# Reading a Nanobody Interface on Immunity Protein 26, Mutation by Mutation

## The starting design and how it sits

The target is Immunity protein 26 from Paracoccaceae, possibly one domain of it. The binder is a nanobody of 122 residues.

Target sequence: MQPPQLADIFLIPLMDGDFAVGQVVNAKDTPEGTVLCILTLLKSAPDWPPSPIHYSEAIALVLTQTASLTDGTWQTVGFEAVPALERVFDLEKAVASNFENLTVHDPAILEAFVNACHGLYPWDGFPDSQFFTKLLIHPDRIPSTAKMKSQFPS

Starting binder sequence: QVQLQESGGGLVQAGGSLRLSCAASGTFGEILAYGWYRQAPGKERELVASITSNGVTNYADSVKGRFTISRDNAKNTVYLQMNSLKPEDTAVYYCAVYEAGEDRRRGFKTYWGQGTQVTVSS

Folding the sequences together gives this model.
Amino acid sequence: MQPPQLADIFLIPLMDGDFAVGQVVNAKDTPEGTVLCILTLLKSAPDWPPSPIHYSEAIALVLTQTASLTDGTWQTVGFEAVPALERVFDLEKAVASNFENLTVHDPAILEAFVNACHGLYPWDGFPDSQFFTKLLIHPDRIPSTAKMKSQFPS
Amino acid sequence: QVQLQESGGGLVQAGGSLRLSCAASGTFGEILAYGWYRQAPGKERELVASITSNGVTNYADSVKGRFTISRDNAKNTVYLQMNSLKPEDTAVYYCAVYEAGEDRRRGFKTYWGQGTQVTVSS
């Protein structure tokens, strides 16, 4: 098992048997045991060959523990060029402050988030009904595939 | 399956304090969040406070500065410290636990307690 590396593309398992696609965008400057990742609306089968992720495909930029990448729950499938993120994230400032202003999210919370993006878990399913909305790079662009709790069986 | 046991409710004078506890037991996967909700007669259930597994808190505006949510992860217990209580805080208070199943593909579940009555008299 190898530590996560910059540019690694990884798959997060979804409840419907497909996978959500993410990418490590910083690993060297983040606090020990964490990585900075983008998460996307791209959906994949497990044999999906990676291709470069465009900035516009990124829906969230999150700091998370490395556990699911190191234990293979989030399968690394290759690496590609990292998109330019300076419009939405000041990396130099974050590094200077040791990322103190970013929440480290547990991988299981991010799994709930990507399932919610694909309508597999309620978008308003957490106690704070805005929790997933606040994770979006653009909080006004809730994925059209998202479903609210009222759209699920009781 | 998860069982939730709330305690700490009761009758209190306005301006007083109560501390609610909710202990989770049984078989469950990873806990994602705890929530305290309340429901007054004739009203919809509303979120009072929540805390995620990584410590992010959220409070209803009506309780900010008066209520504090906390947790003891070793005991799988969540607490709600309620200070400066008002008659408007009178409700049944419910604990909720949000968990990820051990198999990531089996989903995410919410468990609810039976509720504990809080009555604030003037």
């Amino acid at each position: 098992m190898q530590p996560p590396q910059l540019a690694d593309i990884f798959l997060i398992p979804l409840m419907d048997g497909d996978f959500a696609v993410g990418q490590v965008v910083n690993a060297k400057d983040t606090p020990e045991g964490t990585v900075l990742c983008i998460l996307t609306l791209l959906k994949s089968a497990p044999d999906w060959p990676p291709s470069p992720i465009h900035y516009s495909e990124a829906i969230a930029l999150v700091l998370t523990q490395t556990a699911s990448l190191t234990d293979g729950t989030w399968q690394t499938v290759g690496f590609e060029a990292v998109p330019a993120l300076e419009r939405v994230f000041d990396l130099e400032k974050a590094v200077a402050s040791n990322f103190e202003n970013l929440t480290v999210h547990d991988p299981a919370i991010l799994e709930a988030f990507v399932n919610a993006c694909h309508g597999l878990y309620p978008w308003d399913g957490f106690p704070d009904s805005q929790f997933f909305t606040k994770l979006l790079i653009h909080p006004d662009r809730i994925p059209s595939t998202a479903k609210m709790k009222s759209q699920f069986p009781s | 399956q998860v069982q939730l046991q709330e305690s700490g409710g009761g009758l209190v004078q306005a301006g007083g304090s109560l501390r609610l506890s909710c202990a989770a037991s049984g078989t469950f996967g990873e806990i994602l969040a705890y929530g305290w909700y309340r429901q007054a007669p004739g009203k919809e259930r509303e979120l009072v406070a929540s805390i995620t597994s990584n410590g992010v808190t959220n409070y209803a505006d009506s309780v900010k500065g008066r209520f504090t949510i906390s947790r003891d992860n070793a005991k799988n217990t969540v607490y709600l410290q309620m200070n400066s209580l008002k008659p408007e805080d009178t409700a049944v208070y419910y604990c909720a636990v949000y968990e990820a199943g051990e198999d990531r593909r089996r989903g995410f579940k919410t468990y609810w307690g039976q509720g504990t009555q809080v009555t604030v008299s003037s």

Residues are numbered sequentially along each chain, not by an antibody scheme. All effects below are judged by how a structure prediction model scores the interface; the structures are computed too, and nothing has been measured.

In the starting model, the binder's CDR1 and CDR2 lie over the target loops holding T103 to D106 and F126 to D128. Binder A33 and S50, with framework residues Y37 and L47, rest on target P127. CDR3 reaches further: Y98 covers G125 to P127, R104 and F108 meet the helix containing E111, and R105 extends to the strands around L14 and G17.

Each mutant below is compared with the running best, which changes only when a mutant is predicted to improve on it.

## E30K

What happens when the acidic E30 in CDR1 becomes a basic lysine?

Prediction: the mutation is favored by the calculation, and K30 joins the running best. In the starting design, E30 sits near target D106, two negative charges close together. K30 instead forms a salt bridge with D106 and also packs against A108. Nearby, binder N54 trades a hydrogen bond to the backbone of V104 for one to the backbone of D106. The likely reason is simple charge: repulsion gives way to attraction.

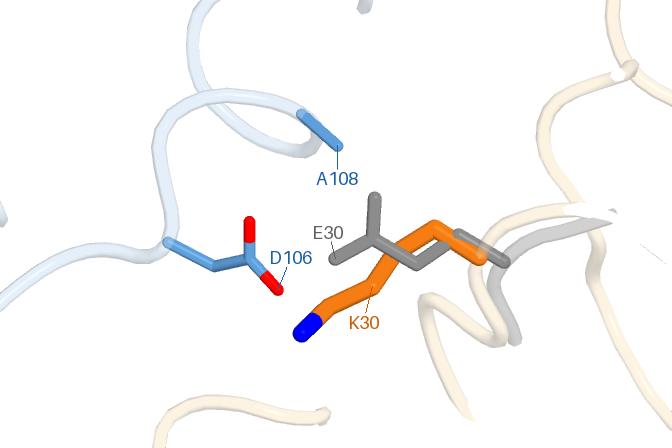
Close-up of E30K with target residues D106 and A108; the old side chain is gray, the new one orange and the target blue. In every panel, a dashed line is a polar contact in that particular model; the description keeps to bonds found in a majority of the models.

## L32Y/N54Y/N58K/F108D

This mutant alters all three loops: tyrosine at 32 and 54, lysine at 58, and aspartate in place of F108. Does the interface tolerate it?

Prediction: the mutant is strongly disfavored, and the running best stands. The model no longer finds a docking it can trust, so there are no new contacts to read. What was at stake is clear: L32 lies on A108, I109 and F126, N54 bonds with H105 and the backbone of D106, N58 rests on D128, and F108 sits among M15, E111, A112, N115 and Y121. A charged aspartate probably suits that last, largely nonpolar site poorly, but the four mutations cannot be separated.

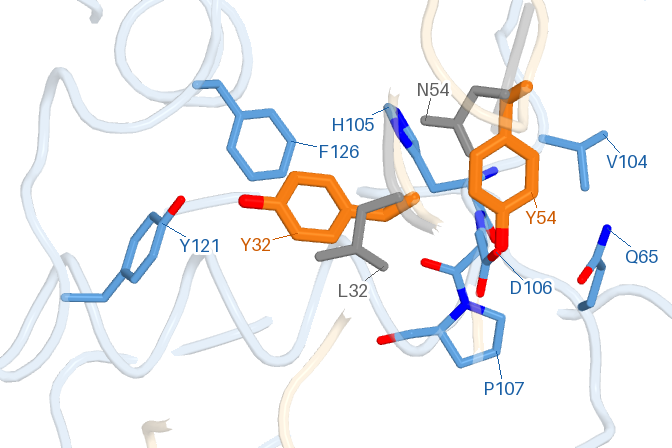
Close-up of N54Y and L32Y, laid onto the earlier design's pose, with target residues including H105, D106 and F126.

## K30V/S50V/N54H/R104A

Here two basic residues, K30 and R104, become small and nonpolar, while S50 turns into valine and N54 into histidine. What is the effect?

Prediction: affinity is predicted to be much lower, and none of the four is kept. Confidence in the docked arrangement disappears. Before the change, K30 pairs with D106, R104 pairs with E111, S50 touches P127, and N54 bonds with H105. Losing both positive charges opposite acidic target residues is a plausible cause, though the shares of S50V and N54H remain unknown.

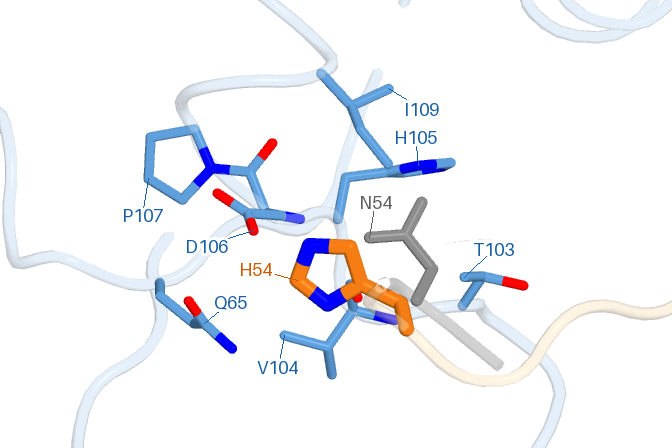
Close-up of N54H, laid onto the earlier design's pose, with target residues including T103, H105 and D106.

## N58M

N58 lies near the end of CDR2. What if this polar side chain becomes the longer, nonpolar methionine?

Prediction: the mutation is expected to hurt, so N58 stays. Both N58 and M58 pack on target D128, and no other contact changes. The contact list therefore doesn't explain the drop; one may suspect that a greasy side chain is a poorer neighbor for a charged one.

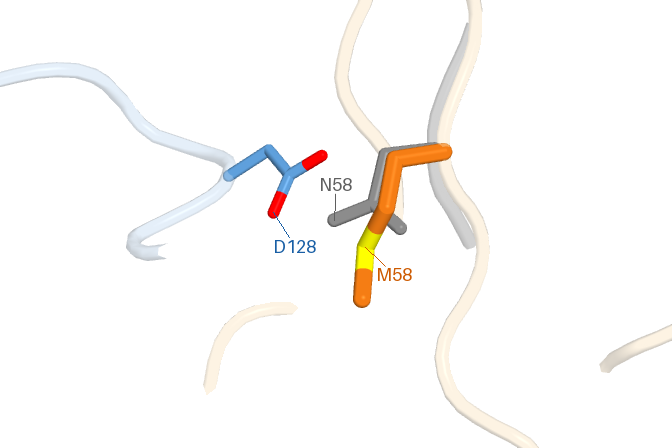
Close-up of N58M with target residue D128.

## A33V/V56I/N58E/F108H

Two mutations here add a little nonpolar bulk, A33V and V56I. The others bring in an acid at 58 and a histidine at 108. How does the mutant compare?

Prediction: the calculation disfavors it by a wide margin, and the running best is unchanged. No dependable pose emerges. A33 had been resting on P127, V56 had only slight contact with T103 and F131, N58 had packed on D128, and F108 had filled its site beside the E111 helix. N58E would put a negative charge near D128, which may contribute, but the mutant can't assign blame.

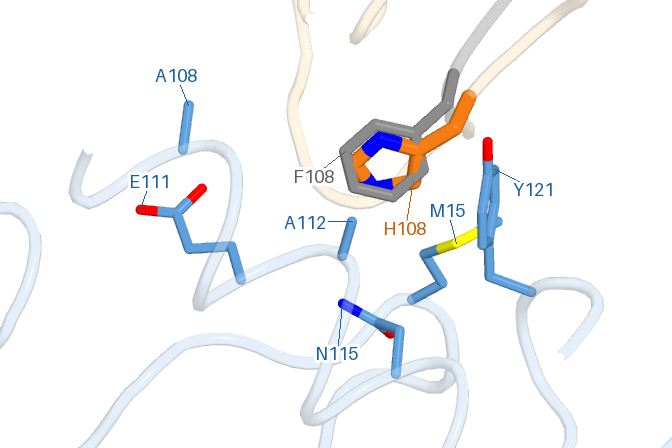
Close-up of F108H with target residues including M15, E111, A112 and Y121.

## S53H/Y98H

Two histidines arrive together, one at S53 in CDR2 and one at Y98 in CDR3. Can they stand in for the originals?

Prediction: they are expected to hurt badly, and S53 and Y98 both remain. The predicted complex loses its definition. S53 had been hydrogen-bonded to D106, and Y98 had packed on F126 and P127. Histidine has a smaller, more polar ring than tyrosine, so it may cover those two nonpolar residues less well; the part played by S53H is unresolved.

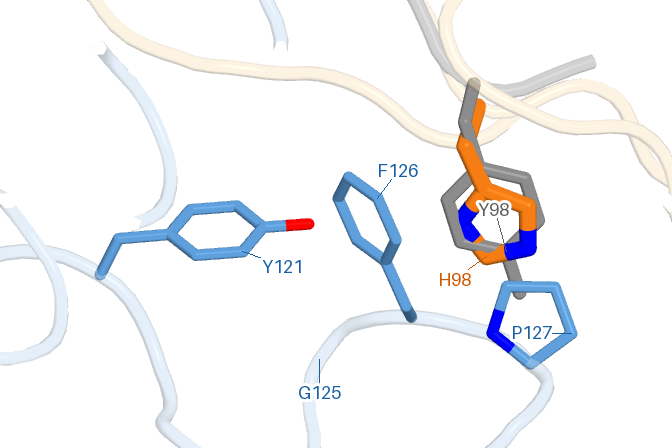
Close-up of Y98H with target residues Y121, G125, F126 and P127.

## A33I/S50G/G107D/F108R

This mutant enlarges A33, strips S50 down to glycine, and places two charged residues side by side at 107 and 108. What follows?

Prediction: predicted affinity is far lower, and nothing is carried forward. Again the model gives no reliable placement. A33 and S50 had both touched P127, G107 had made only marginal contact with M15, and F108 had packed among M15, E111, A112, N115 and Y121. Arginine could in principle meet E111, yet it gives up the nonpolar ring that suits the rest of the site, a probable but unisolated cost.

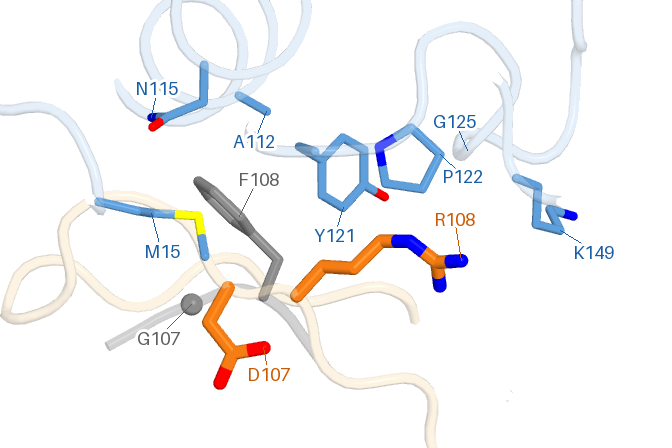
Close-up of F108R and G107D, laid onto the earlier design's pose, with target residues including M15, A112 and Y121.

## L32T/S53G

L32 becomes the smaller, more polar threonine, and S53 loses its side chain altogether. Does the binder hold its place?

Prediction: the pair is strongly disfavored by the calculation, and the running best keeps L32 and S53. The docking becomes uncertain. L32 had covered A108, I109 and F126, while S53 had held a hydrogen bond to D106. Glycine has no side chain with which to make that bond, and threonine offers less nonpolar surface; either loss could matter.

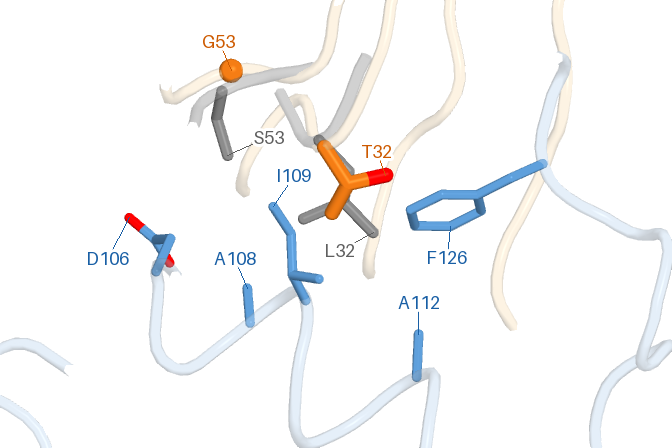
Close-up of L32T and S53G with target residues including D106, A108, I109 and F126.

## A33G/T52L/N54Y/R105T

Four positions change: A33 shrinks, T52 becomes nonpolar, N54 becomes a large aromatic, and R105 is cut to threonine. Where does that leave the interface?

Prediction: the mutant is expected to do much worse, and all four mutations are dropped. No pose can be relied on. The contacts at risk were A33 on P127, T52 on F131, N54 with H105 and the D106 backbone, and R105 across P13, G17 and F19 with hydrogen bonds to the backbone of L14 and G17. Threonine is probably too short to replace arginine's reach, but that is one candidate among four.

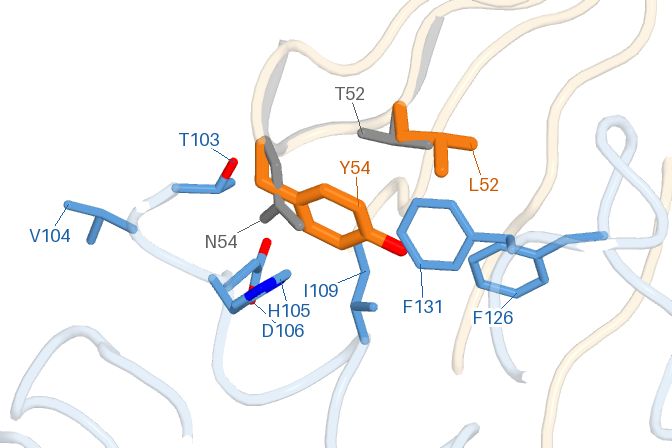
Close-up of N54Y and T52L, laid onto the earlier design's pose, with target residues including H105, D106, F126 and F131.

## T52I

T52, in CDR2, faces target F131. Would the nonpolar isoleucine, on its own, serve better?

Prediction: no, it is disfavored, and T52 stays for now. I52 still packs on F131, so the direct contact survives. The differences lie around it: S53 loses its hydrogen bond to D106, N54 loses the one to H105 while gaining one to the V104 backbone, and K30 no longer packs on A108. The lost polar contacts probably outweigh any benefit from extra nonpolar bulk.

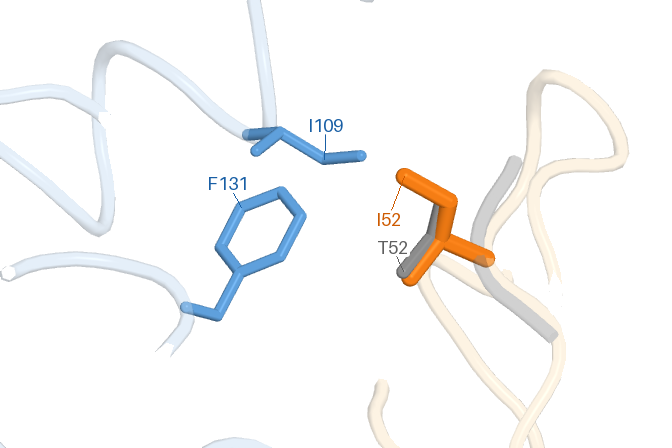
Close-up of T52I with target residues I109 and F131.

## K30Y/L32Y/A33L/F108V

Three neighboring CDR1 positions change at once, two to tyrosine and one to leucine, while F108 becomes valine. Is the result still a good fit?

Prediction: affinity is predicted to fall sharply, so the running best is retained. The model cannot settle the complex. K30's salt bridge with D106, L32's cover over A108, I109 and F126, A33's contact with P127, and F108's broad packing are all put in question. Valine is smaller than phenylalanine and has no ring, so it may fill the CDR3 site poorly, though the CDR1 changes could be equally costly.

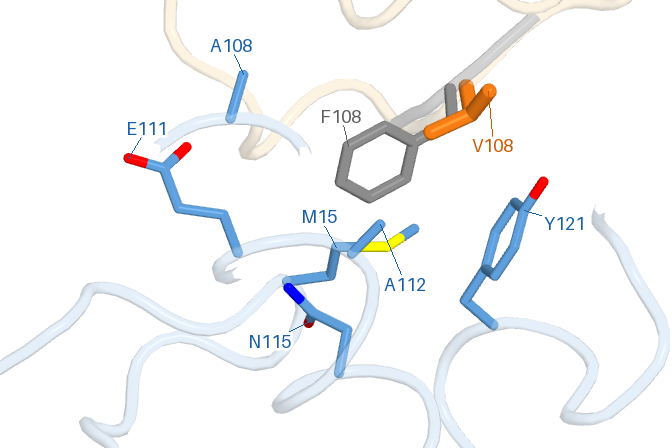
Close-up of F108V, laid onto the earlier design's pose, with target residues including M15, E111, A112 and Y121.

## R104D

One mutation reverses a charge: R104 in CDR3 becomes aspartate. How much rests on this position?

Prediction: a great deal, since the mutation alone is expected to hurt severely; R104 stays. Arginine packs on target E111 and forms a salt bridge with it, whereas D104 has no lasting contact with the target. The disturbance spreads, with L32 losing I109 and N54 losing T103 and the D106 backbone bond. A negative charge in place of a positive one opposite E111 is the likely cause.

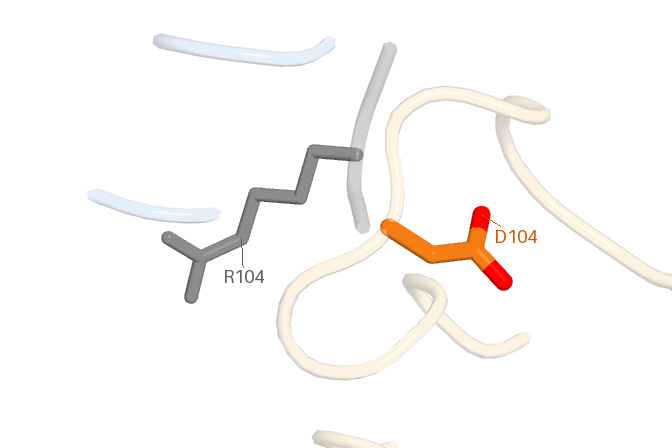
Close-up of R104D, with the old binder laid onto the new pose and no target residue near enough to be drawn.

## L32Y/N58A

Tyrosine at 32 now comes with only one partner, N58 trimmed to alanine. What does the model make of the pair?

Prediction: it is strongly disfavored, and L32 and N58 are kept. This time the pose is readable. Y32 holds on to A108 and I109 and gains D106, but gives up F126. A58 still packs on D128. Around them, K30 no longer packs on D106 or A108. Tyrosine's extra size probably crowds K30, yet the two mutations were not tested apart.

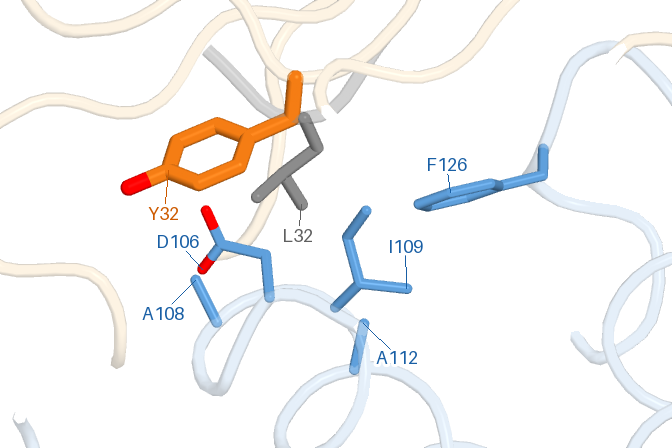
Close-up of L32Y with target residues including D106, A108, I109 and F126.

## T57I

T57 is a CDR2 residue. Does swapping it for isoleucine matter?

Prediction: hardly at all; the calculation rates the two about equally, and the running best keeps T57. Neither T57 nor I57 has a steady contact with the target, which fits a neutral result.

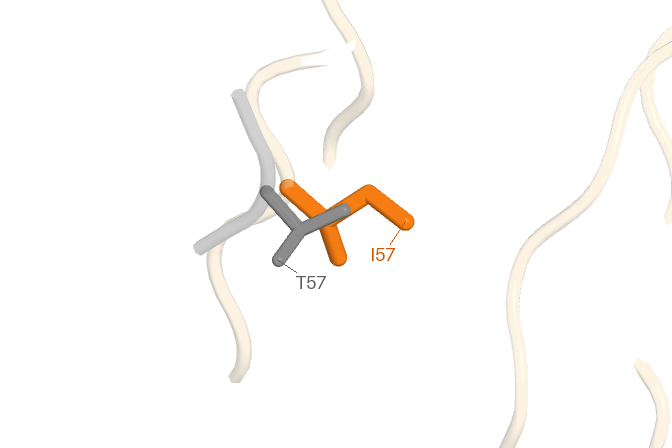
Close-up of T57I, with no target residue near enough to be drawn.

## T52Y/N54D

Position 52 changes again, now to tyrosine, together with N54 to aspartate. Which way does the balance tip?

Prediction: the pair is favored, and Y52 and D54 enter the running best beside K30. T52 had touched only F131; Y52 packs on I109, F126, P127 and F131 and adds a side-chain hydrogen bond to the backbone of D128. D54 keeps its bond to H105 and its packing on T103 and H105, adds I109, and loses the bond to the D106 backbone. The large aromatic ring with a polar end probably suits this mixed surface, but the pair shares the credit.

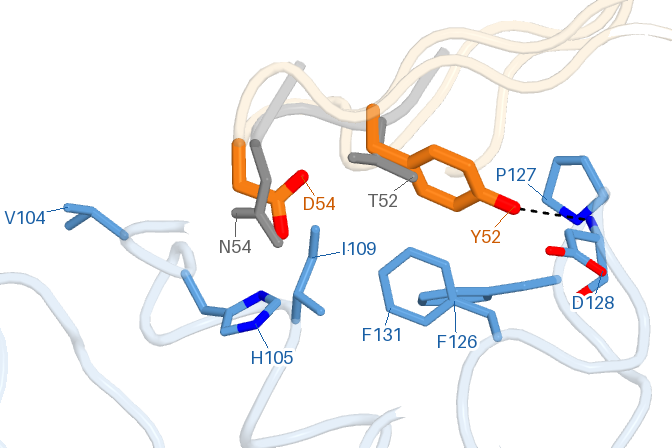
Close-up of N54D and T52Y with target residues including H105, F126, P127, D128 and F131.

## V56I/Y98W/E99I/K109S

V56 grows slightly, Y98 becomes tryptophan, and E99 and K109 lose their charges. Does this combination add anything?

Prediction: predicted affinity is higher, and all four mutations are carried forward. W98 keeps Y98's packing on F126 and P127 and gains a side-chain hydrogen bond to the backbone of G125. I56 packs on T103 as well as F131. Positions 99 and 109 have no steady target contact before or after. D54 now bonds to the D106 backbone, though its negative charge also sits near that of D106. Tryptophan's larger aromatic surface plausibly helps, but no single mutation can claim the gain.

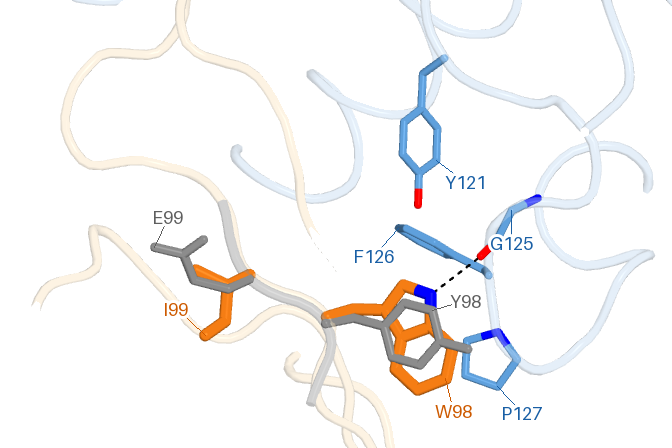
Close-up of Y98W and E99I with target residues Y121, G125, F126 and P127.

## L32F/Y52R/N58Y/F108Y

Aromatic residues replace L32 and N58, F108 gains a hydroxyl, and Y52 becomes arginine. Can the running best absorb this?

Prediction: it is expected to suffer badly, and the running best is left intact. The docked pose is no longer trustworthy. Y52's broad packing and its bond to the D128 backbone were at stake, as were L32's and F108's nonpolar contacts; N58 had only a light touch on D128. Replacing Y52's aromatic ring with a charged chain is a likely cost, but not a proven sole cause.

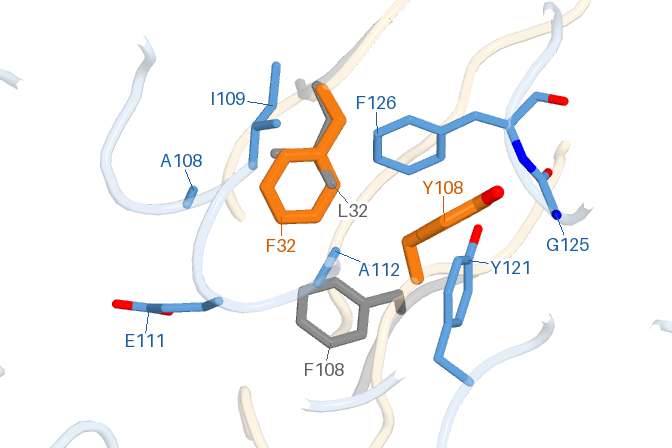
Close-up of F108Y and L32F, laid onto the earlier design's pose, with target residues including A108, I109, E111 and F126.

## The overall best

The best design carries E30K, T52Y, N54D, V56I, Y98W, E99I and K109S. Its predicted affinity is far higher than the starting design's, and its modelled interface is confident. Whether it really binds is unknown.

Final binder sequence: QVQLQESGGGLVQAGGSLRLSCAASGTFGKILAYGWYRQAPGKERELVASIYSDGITNYADSVKGRFTISRDNAKNTVYLQMNSLKPEDTAVYYCAVWIAGEDRRRGFSTYWGQGTQVTVSS

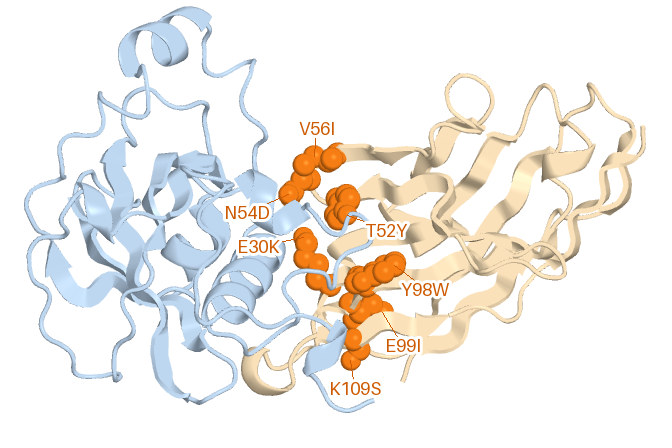
The whole final complex, with the target pale blue, the binder pale orange, and the side chains that differ from the start as orange spheres.

## What this target wants from a binder

The predictions favor positive charge opposite the target's acids. Lysine at 30 meets D106 and arginine at 104 meets E111; E30K and R104D, each tested alone, make these the clearest lessons.

They also favor nonpolar side chains where the target is nonpolar. Phenylalanine at 108 fits among M15, A112 and Y121, and every mutant that replaced it, whether with an acid, a base, histidine, valine or tyrosine, fared far worse. Leucine at 32 shows the same pattern with tyrosine, threonine and phenylalanine. These changes always came in company, so the evidence is consistent rather than conclusive.

Around F126, P127 and F131, broad aromatics look best: tyrosine at 52 and tryptophan at 98, both from favored groups. Isoleucine alone at 52 is disfavored. Aspartate at 54 arrived with Y52 and can bond with H105, but lies close to D106, so its own value is uncertain.

Small residues at 33 and 50, serine at 53 and arginine at 105 are best left alone, since every mutant that changed them lost its confident pose, always alongside other mutations. At 58, asparagine is preferred to methionine, while 57 appears indifferent to isoleucine.

What to avoid, on these predictions, is negative charge facing E111 or D106, and polar or shrunken replacements at 108.